Design review of a nanobody against HypA

This site on HypA, a hydrogenase maturation factor from Actinomycetota, poses a problem of mixed chemistry. Leucines, valines and a tryptophan lie among charged side chains and backbone groups, spread over helices, loops and a strand. A binder has to cover the greasy parts without leaving polar groups buried and unpaired.

The target sequence: MHELALCRSIARIAEQHRAGRGVERVGVRLGALRQAVPEALERCWSVVTRGTGLAGSALVFEIVPLVVRCTACGSRTRLREVWLRCDACGSVDVDVVAGDEFVLTYLDLADDAGCAVDAGRAARPGGGH

The starting nanobody: QVQLVESGGGSVQAGGSLRLSCAASGVTSNIYQMGWFRQAPGKQREFVAAIMVRGGSTYYADSVKGRFTITRDNAKNTMYLQMDSLKPEDTAVYYCNATSLSVFEGVKKYWGQGTQVTVSS

Co-folded model of the target and the binder:
Amino acid sequence: MHELALCRSIARIAEQHRAGRGVERVGVRLGALRQAVPEALERCWSVVTRGTGLAGSALVFEIVPLVVRCTACGSRTRLREVWLRCDACGSVDVDVVAGDEFVLTYLDLADDAGCAVDAGRAARPGGGH
Amino acid sequence: QVQLVESGGGSVQAGGSLRLSCAASGVTSNIYQMGWFRQAPGKQREFVAAIMVRGGSTYYADSVKGRFTITRDNAKNTMYLQMDSLKPEDTAVYYCNATSLSVFEGVKKYWGQGTQVTVSS
Repeated sequence: MHELALCRSIARIAEQHRAGRGVERVGVRLGALRQAVPEALERCWSVVTRGTGLAGSALVFEIVPLVVRCTACGSRTRLREVWLRCDACGSVDVDVVAGDEFVLTYLDLADDAGCAVDAGRAARPGGGH
Repeated sequence: QVQLVESGGGSVQAGGSLRLSCAASGVTSNIYQMGWFRQAPGKQREFVAAIMVRGGSTYYADSVKGRFTITRDNAKNTMYLQMDSLKPEDTAVYYCNATSLSVFEGVKKYWGQGTQVTVSS
């Protein structure tokens, strides 16, 4: 299941960047070409993050629509289904101009309340403590 | 990565038939569509036909519709182009194309080296 593989990748990147702090949200921009199903991503995220420092975090994602440009006729096509071809001339010789994204865009960090440090603190996007 | 090898080209009289093959090898599990292109001397490369690996949907250029048939054997990772009612204007180098999609690499395109088809009048 590629949603599981996607979530494992996102978790690996998030673990590298959280520096031991808890995480409230993980923001991801994901191209439609990656064929992720939102409900499946959410289920896989809870499974992959259980028992880790990412546990309880929310996966927040934006699906970027798939757009191709034909190298033969220059036409741009916004595709609802993944069949990379030009609607104008039928050629499959196209360049992907949008919809192939896979980008972790932000981490919202939780405070360090679980690390036995006295004092409250607020989590901030990308701001880590 | 993926290697594509075309075969089945050759010389034939007008009205004859040929069958081209394109065998894919290497990391082939992510190939999701394949196609044929051709290039005659002094002309731009043009689209001929395409097939989805899953589902088998096909599309043809108008110039070959009704004469050419694209098929694929998923078990062999091999695509075929059956060319019937050949005309001298079908003379070209025919290229196989494959497009793969993976989680980390995204879209990759692969091209074969080409096979010559010559149709005599």

All structures and outcomes here are computed, not measured. Residues are numbered sequentially along each chain, without an antibody numbering scheme. Every edit is to the binder and is made on the running best, initially the starting nanobody.

The first variant is L101W, in CDR3, and its predicted binding is weaker than that of the running best. Binder Leu101 rests against target Leu33, whereas with tryptophan there the complex has no reliable predicted arrangement. The larger ring may be hard to accommodate in these surroundings, but there are no new contacts to confirm that. Leucine stays.

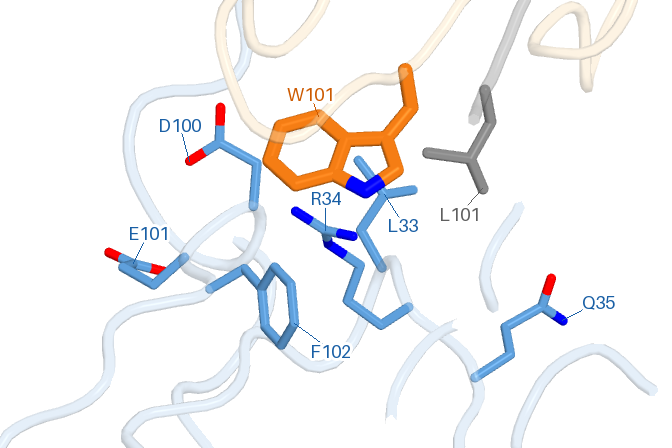
L101W is shown with the old side chain gray, the new one orange and target residues, including Leu33, Arg34 and Gln35, blue. Throughout, dashed lines are the polar contacts of just the one model drawn; a bond that most other predictions lack is treated as absent in the text.

Applied to the running best, S57K in CDR2 is predicted to be binding-neutral. Binder Ser57 only grazes target Trp83, while lysine reaches target Glu81 and forms a salt bridge. The ion pair may merely repay the cost of desolvating and ordering a flexible side chain. The edit is not kept.

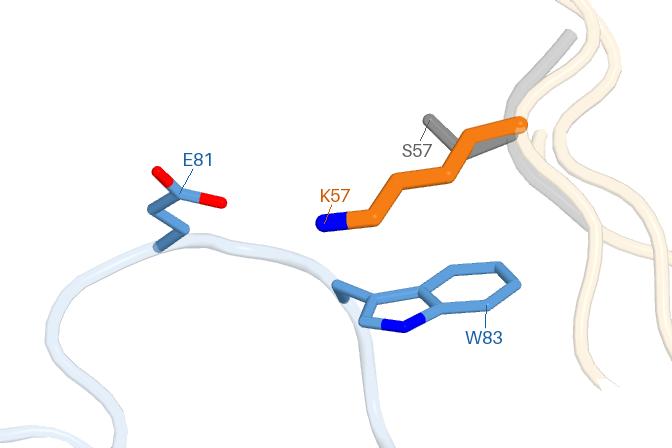
S57K is shown with target Glu81 and Trp83.

Judged against the running best, the G106P variant's modelled hold on the target is firmer. Binder Gly106, in CDR3, brushes target Arg34 and Asp100. Proline makes no lasting contact, and binder Arg45 loses its salt bridge to target Asp93, so the contacts do not explain the gain. Proline restricts the backbone and may steady the loop in a useful shape. G106P is carried forward.

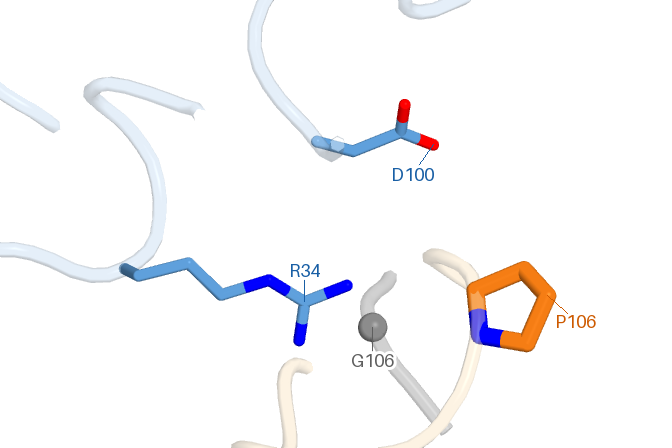
G106P is shown with target Arg34 and Asp100.

The variant pairing Y59N in CDR2 with K109R in CDR3 is predicted to be a worse binder than the running best. Binder Tyr59 covers target Trp83, Arg85 and Gly90, of which asparagine keeps only Trp83. Binder Lys109 forms salt bridges with target Asp93 and Asp95 and hydrogen-bonds to the Val94 backbone. Arginine has the same charge but gives these up, bonding instead to the backbone of target Leu84 and Val92. The binder shifts, and its Gln33 loses hold of target Leu84. The lost ion pairs are a plausible cost, though neither edit is isolated. Both are dropped.

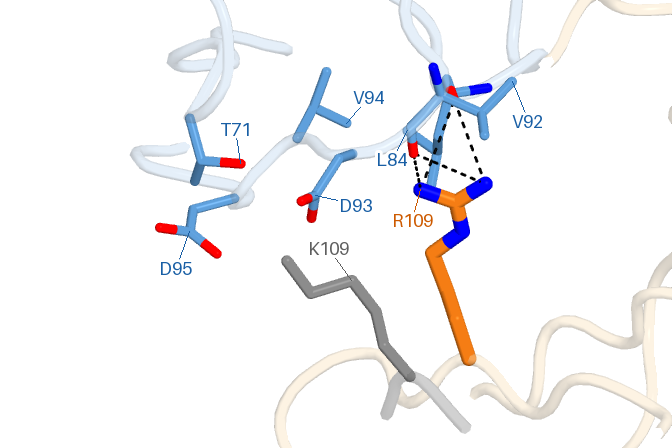
K109R is shown with target residues including Leu84, Val92, Asp93, Val94 and Asp95.

For S102Q with F104N, both in CDR3, the model expects binding to fall. Binder position 102 keeps its backbone hydrogen bond to target Arg34. Binder Phe104 lies against target Ala5, Ser9 and Phe102, but asparagine retains only the last, and the binder moves. A small polar amide probably suits this largely nonpolar patch poorly, although the glutamine may contribute to the loss. Neither edit is kept.

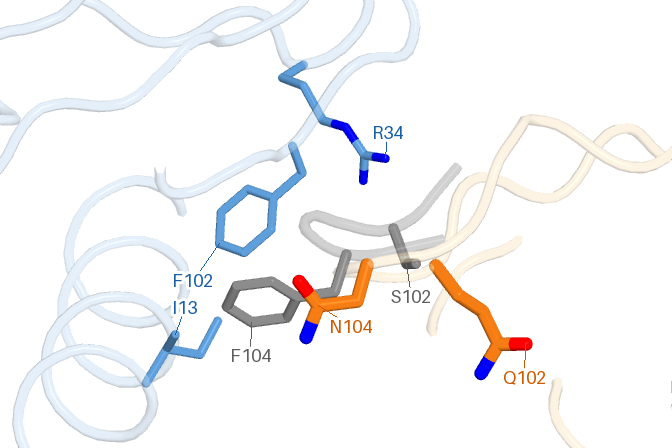
F104N and S102Q are shown with target Ile13, Arg34 and Phe102, with the old binder laid onto the new pose.

The next variant is Y32P, in CDR1, and its predicted binding is far weaker than that of the running best. Binder Tyr32 sits against target Val82 and hydrogen-bonds to its backbone. With proline, no dependable placement emerges. Proline lacks a backbone NH and constrains the chain, so it may distort the loop that also carries binder Gln33. Tyrosine stays.

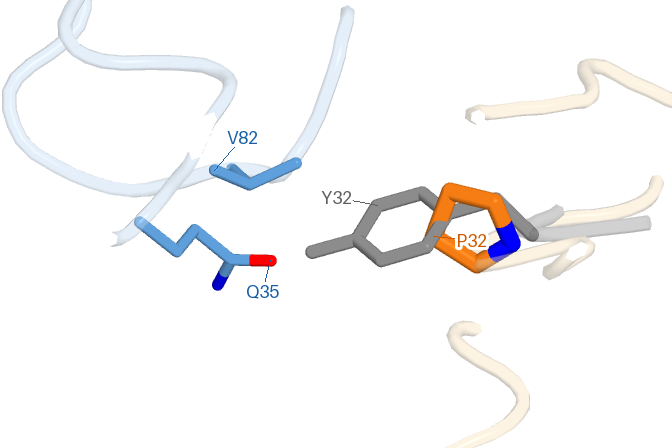
Y32P is shown with target Gln35 and Val82.

Applied together, Y32V and S102G are binding-neutral in the prediction. Valine gives up the binder tyrosine's contacts with target Val82, while glycine keeps the backbone hydrogen bond to target Arg34, which needs no side chain. The binder resettles: its Gln33 loses the bond to target Leu84, but its Phe47 meets target Trp83 and its Met52 meets target Val82. These exchanges may cancel, and they suggest that the tyrosine ring is dispensable. The running best is unchanged.

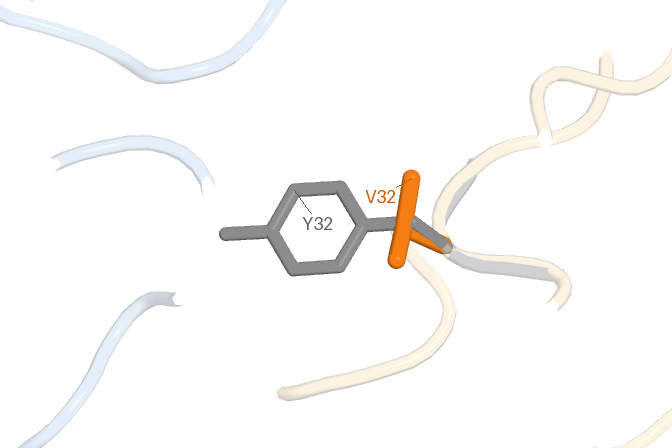
Y32V is shown with the old binder laid onto the new pose and no target residue near enough to draw.

With Y32E and L101T, the modelled hold on the target is far looser than that of the running best. Binder Tyr32 and Leu101 touch target Val82 and Leu33 respectively, and the variant cannot be placed with confidence. Setting a carboxylate and a short polar side chain beside these nonpolar residues is plausibly costly, but their shares cannot be separated. Both edits are dropped.

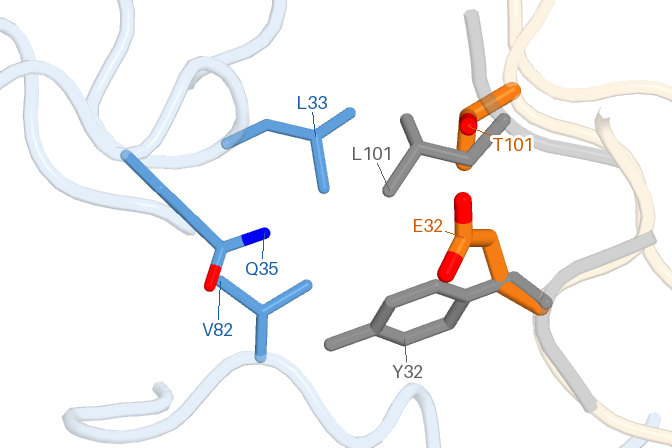
L101T and Y32E are shown with target Leu33, Gln35 and Val82, with the variant laid onto the earlier design's pose.

The CDR2 variant with M52V and S57Y is predicted to be a worse binder than the running best. Binder Met52 and Ser57 both lean on target Trp83. Valine touches target Val82 as well as Trp83, and tyrosine moves to Val82. As the binder shifts, its Gln33, Phe37 and Phe47 lose packing against target Leu84, Asp93 and Ser91 respectively. Contacts gained elsewhere, including a hydrogen bond from binder Arg54 to the target Gln35 backbone, apparently do not compensate. Neither edit is kept.

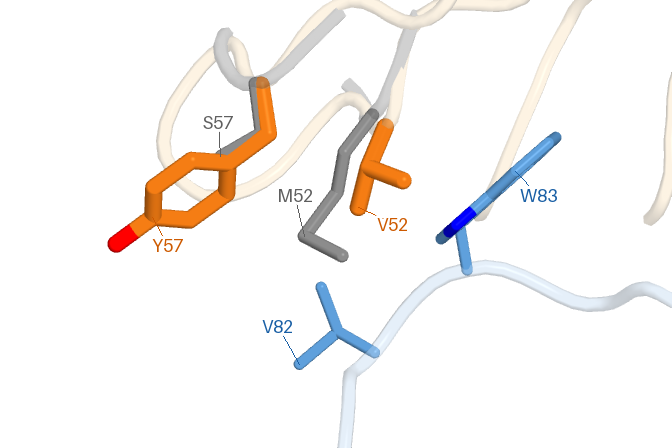
M52V and S57Y are shown with target Val82 and Trp83, with the old binder laid onto the new pose.

For S57N with F104L, the model expects binding to rise. Binder Asn57 meets target Trp83 as serine does. Binder Leu104 keeps target Phe102 and trades Ala5 and Ser9 for Leu6 on the target helix, while binder Val107 gains a backbone hydrogen bond to target Asp100. Leucine preserves the nonpolar character that asparagine lacks at 104 and may let CDR3 seat more closely, though the credit belongs to the pair. Both edits are carried forward.

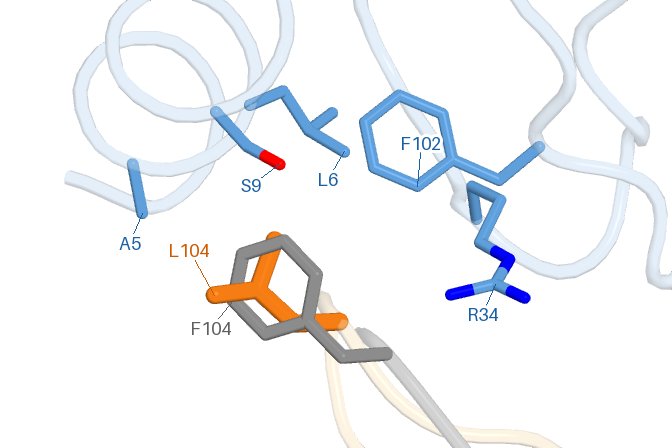
F104L is shown with target Ala5, Leu6, Ser9, Arg34 and Phe102.

The Y32N variant comes next, and its predicted binding is stronger than that of the running best. In this background binder Tyr32 simply rests on target Val82. Asparagine hydrogen-bonds to that residue's backbone, and binder Leu101 now reaches it too. A compact neutral amide seems to offer a hydrogen bond that valine's side chain cannot, without glutamate's charge or proline's constraint. Y32N is carried forward.

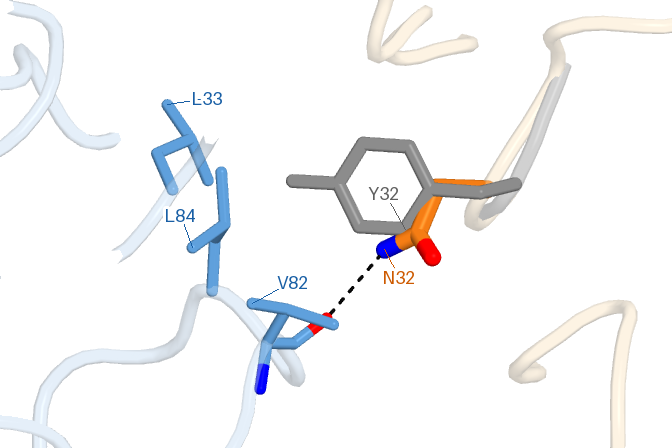
Y32N is shown with target Leu33, Val82 and Leu84.

Applied to the running best, M52N with Y59F is predicted to favor binding. Binder Asn52 stays on target Trp83, and binder Phe59 covers target Arg85 and Gly90 just as tyrosine does. The unchanged contacts do not explain the gain, though they suggest that the ring at 59 works without its hydroxyl. Both edits are carried forward.

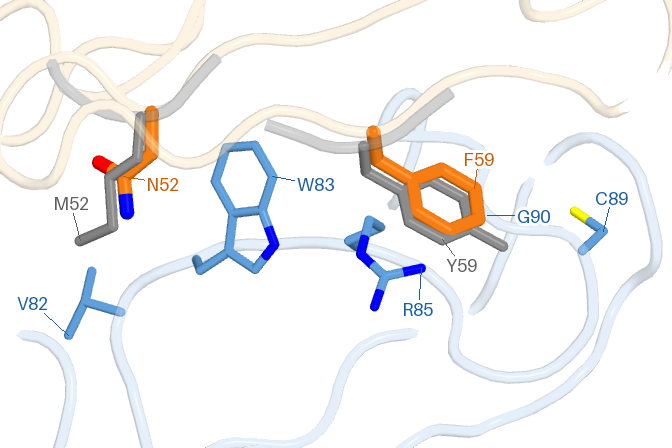
Y59F and M52N are shown with target Val82, Trp83, Arg85, Cys89 and Gly90.

Judged against the running best, the S102N variant's modelled hold is neither firmer nor looser. Serine and asparagine both just skim target Arg34, and binder Val107 loses its packing against target Asp100 at no evident cost. As the glycine variant also suggests, the side chain at binder position 102 seems to contribute little. Serine stays.

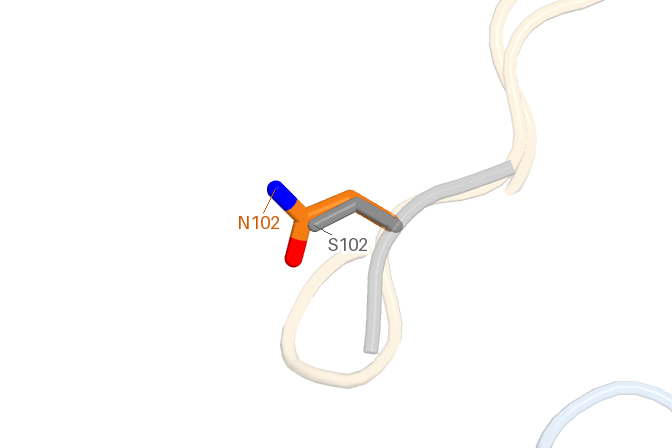
S102N is shown with no target residue near enough to draw.

The variant combining N57S, L101W and V103M is predicted to be a better binder than the running best. The restored binder Ser57 rests on target Trp83, which Asn57 by now hardly reaches. Binder Trp101 keeps leucine's contacts with target Leu33 and Val82 and adds Leu84. Nearby in CDR3, Met103 keeps valine's contacts with target His2 and Leu6 and its backbone bond to Arg34, and extends to target Glu3 and Ala36. Binder Leu104 exchanges target Phe102 for Ala5, and binder Asn32 loses its hydrogen bond.

Broader packing plausibly outweighs that loss. Tryptophan at 101 lowers predicted binding in the starting nanobody, so its fit here probably depends on other changes, perhaps the smaller residue at binder position 32. No variant isolates that link. All three edits are carried forward.

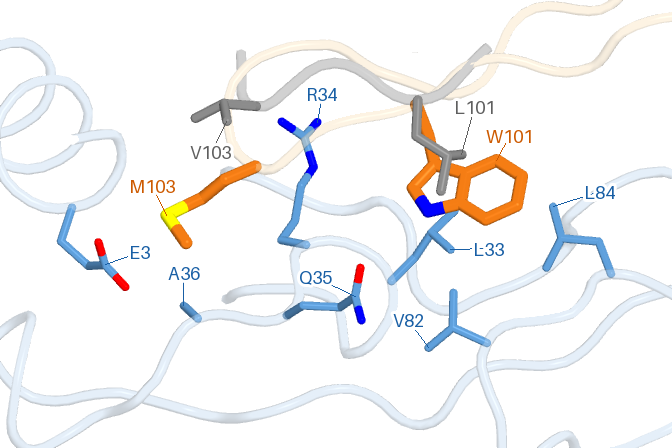
V103M and L101W are shown with target residues including Glu3, Leu33, Arg34, Ala36, Val82 and Leu84.

For Q33S, W101L and M103I together, the model expects binding to fall sharply. Binder Gln33, in CDR1, lies against target Trp83 and Leu84 and bonds to the Leu84 backbone, whereas serine scarcely reaches Trp83. Binder Leu101 also loses target Leu84, and binder Ile103 loses target Glu3 and Ala36. Binder Asn32 regains its hydrogen bond, but binder Phe59 leaves target Trp83. Withdrawing two side chains from target Leu84 may be especially costly, though no single edit can be blamed. None is kept.

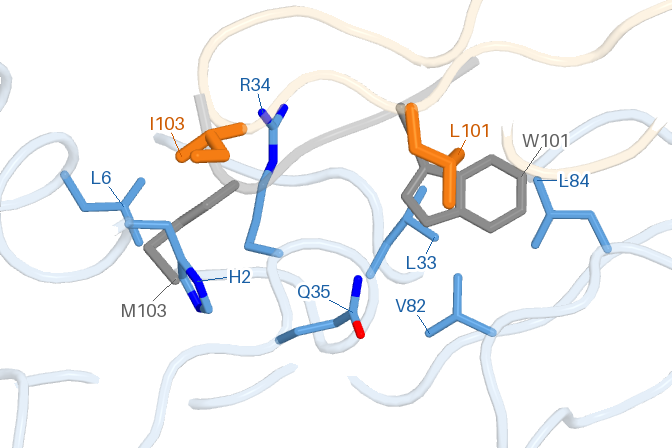
M103I and W101L are shown with target residues including His2, Leu6, Leu33, Arg34, Val82 and Leu84.

The best design overall carries Y32N, M52N, Y59F, L101W, V103M, F104L and G106P. Its predicted binding is far better than that of the start, and its interface is modelled with confidence.

Its sequence: QVQLVESGGGSVQAGGSLRLSCAASGVTSNINQMGWFRQAPGKQREFVAAINVRGGSTFYADSVKGRFTITRDNAKNTMYLQMDSLKPEDTAVYYCNATSWSMLEPVKKYWGQGTQVTVSS

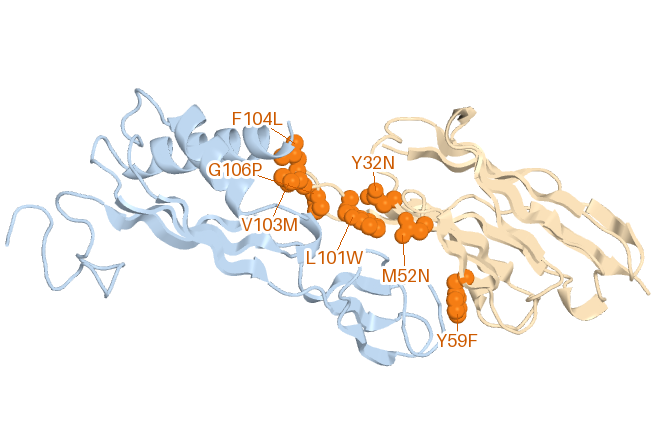
The whole final complex is shown with the target pale blue, the binder pale orange and the side chains that differ from the start as orange spheres.

The predictions favor a binder whose CDR3 spreads nonpolar side chains across this target. Binder Trp101 covers target Leu33, Val82 and Leu84, binder Met103 and Leu104 meet the helix around target Leu6, and binder Val107 reaches target Leu33, Leu84 and Val96, with proline favored beside it at 106. Two polar anchors appear worth preserving: binder Gln33 on the target Leu84 backbone, and binder Lys109 between target Asp93 and Asp95. An aromatic ring at binder position 59, together with framework Phe37, Phe47 and Trp111, covers much of the target loop from Trp83 to Asp93. Compact neutral polar residues suit binder positions 32, 52 and 57, while 102 offers little to gain.

The predictions disfavor proline at binder position 32. On the less certain evidence of combined edits, they also disfavor glutamate at 32, serine at 33, small polar residues at 59, 101 or 104, arginine at 109, and valine at 52 paired with tyrosine at 57. Tryptophan at 101 is favored only in company with other edits, so bulk there is best assessed together with its neighbors.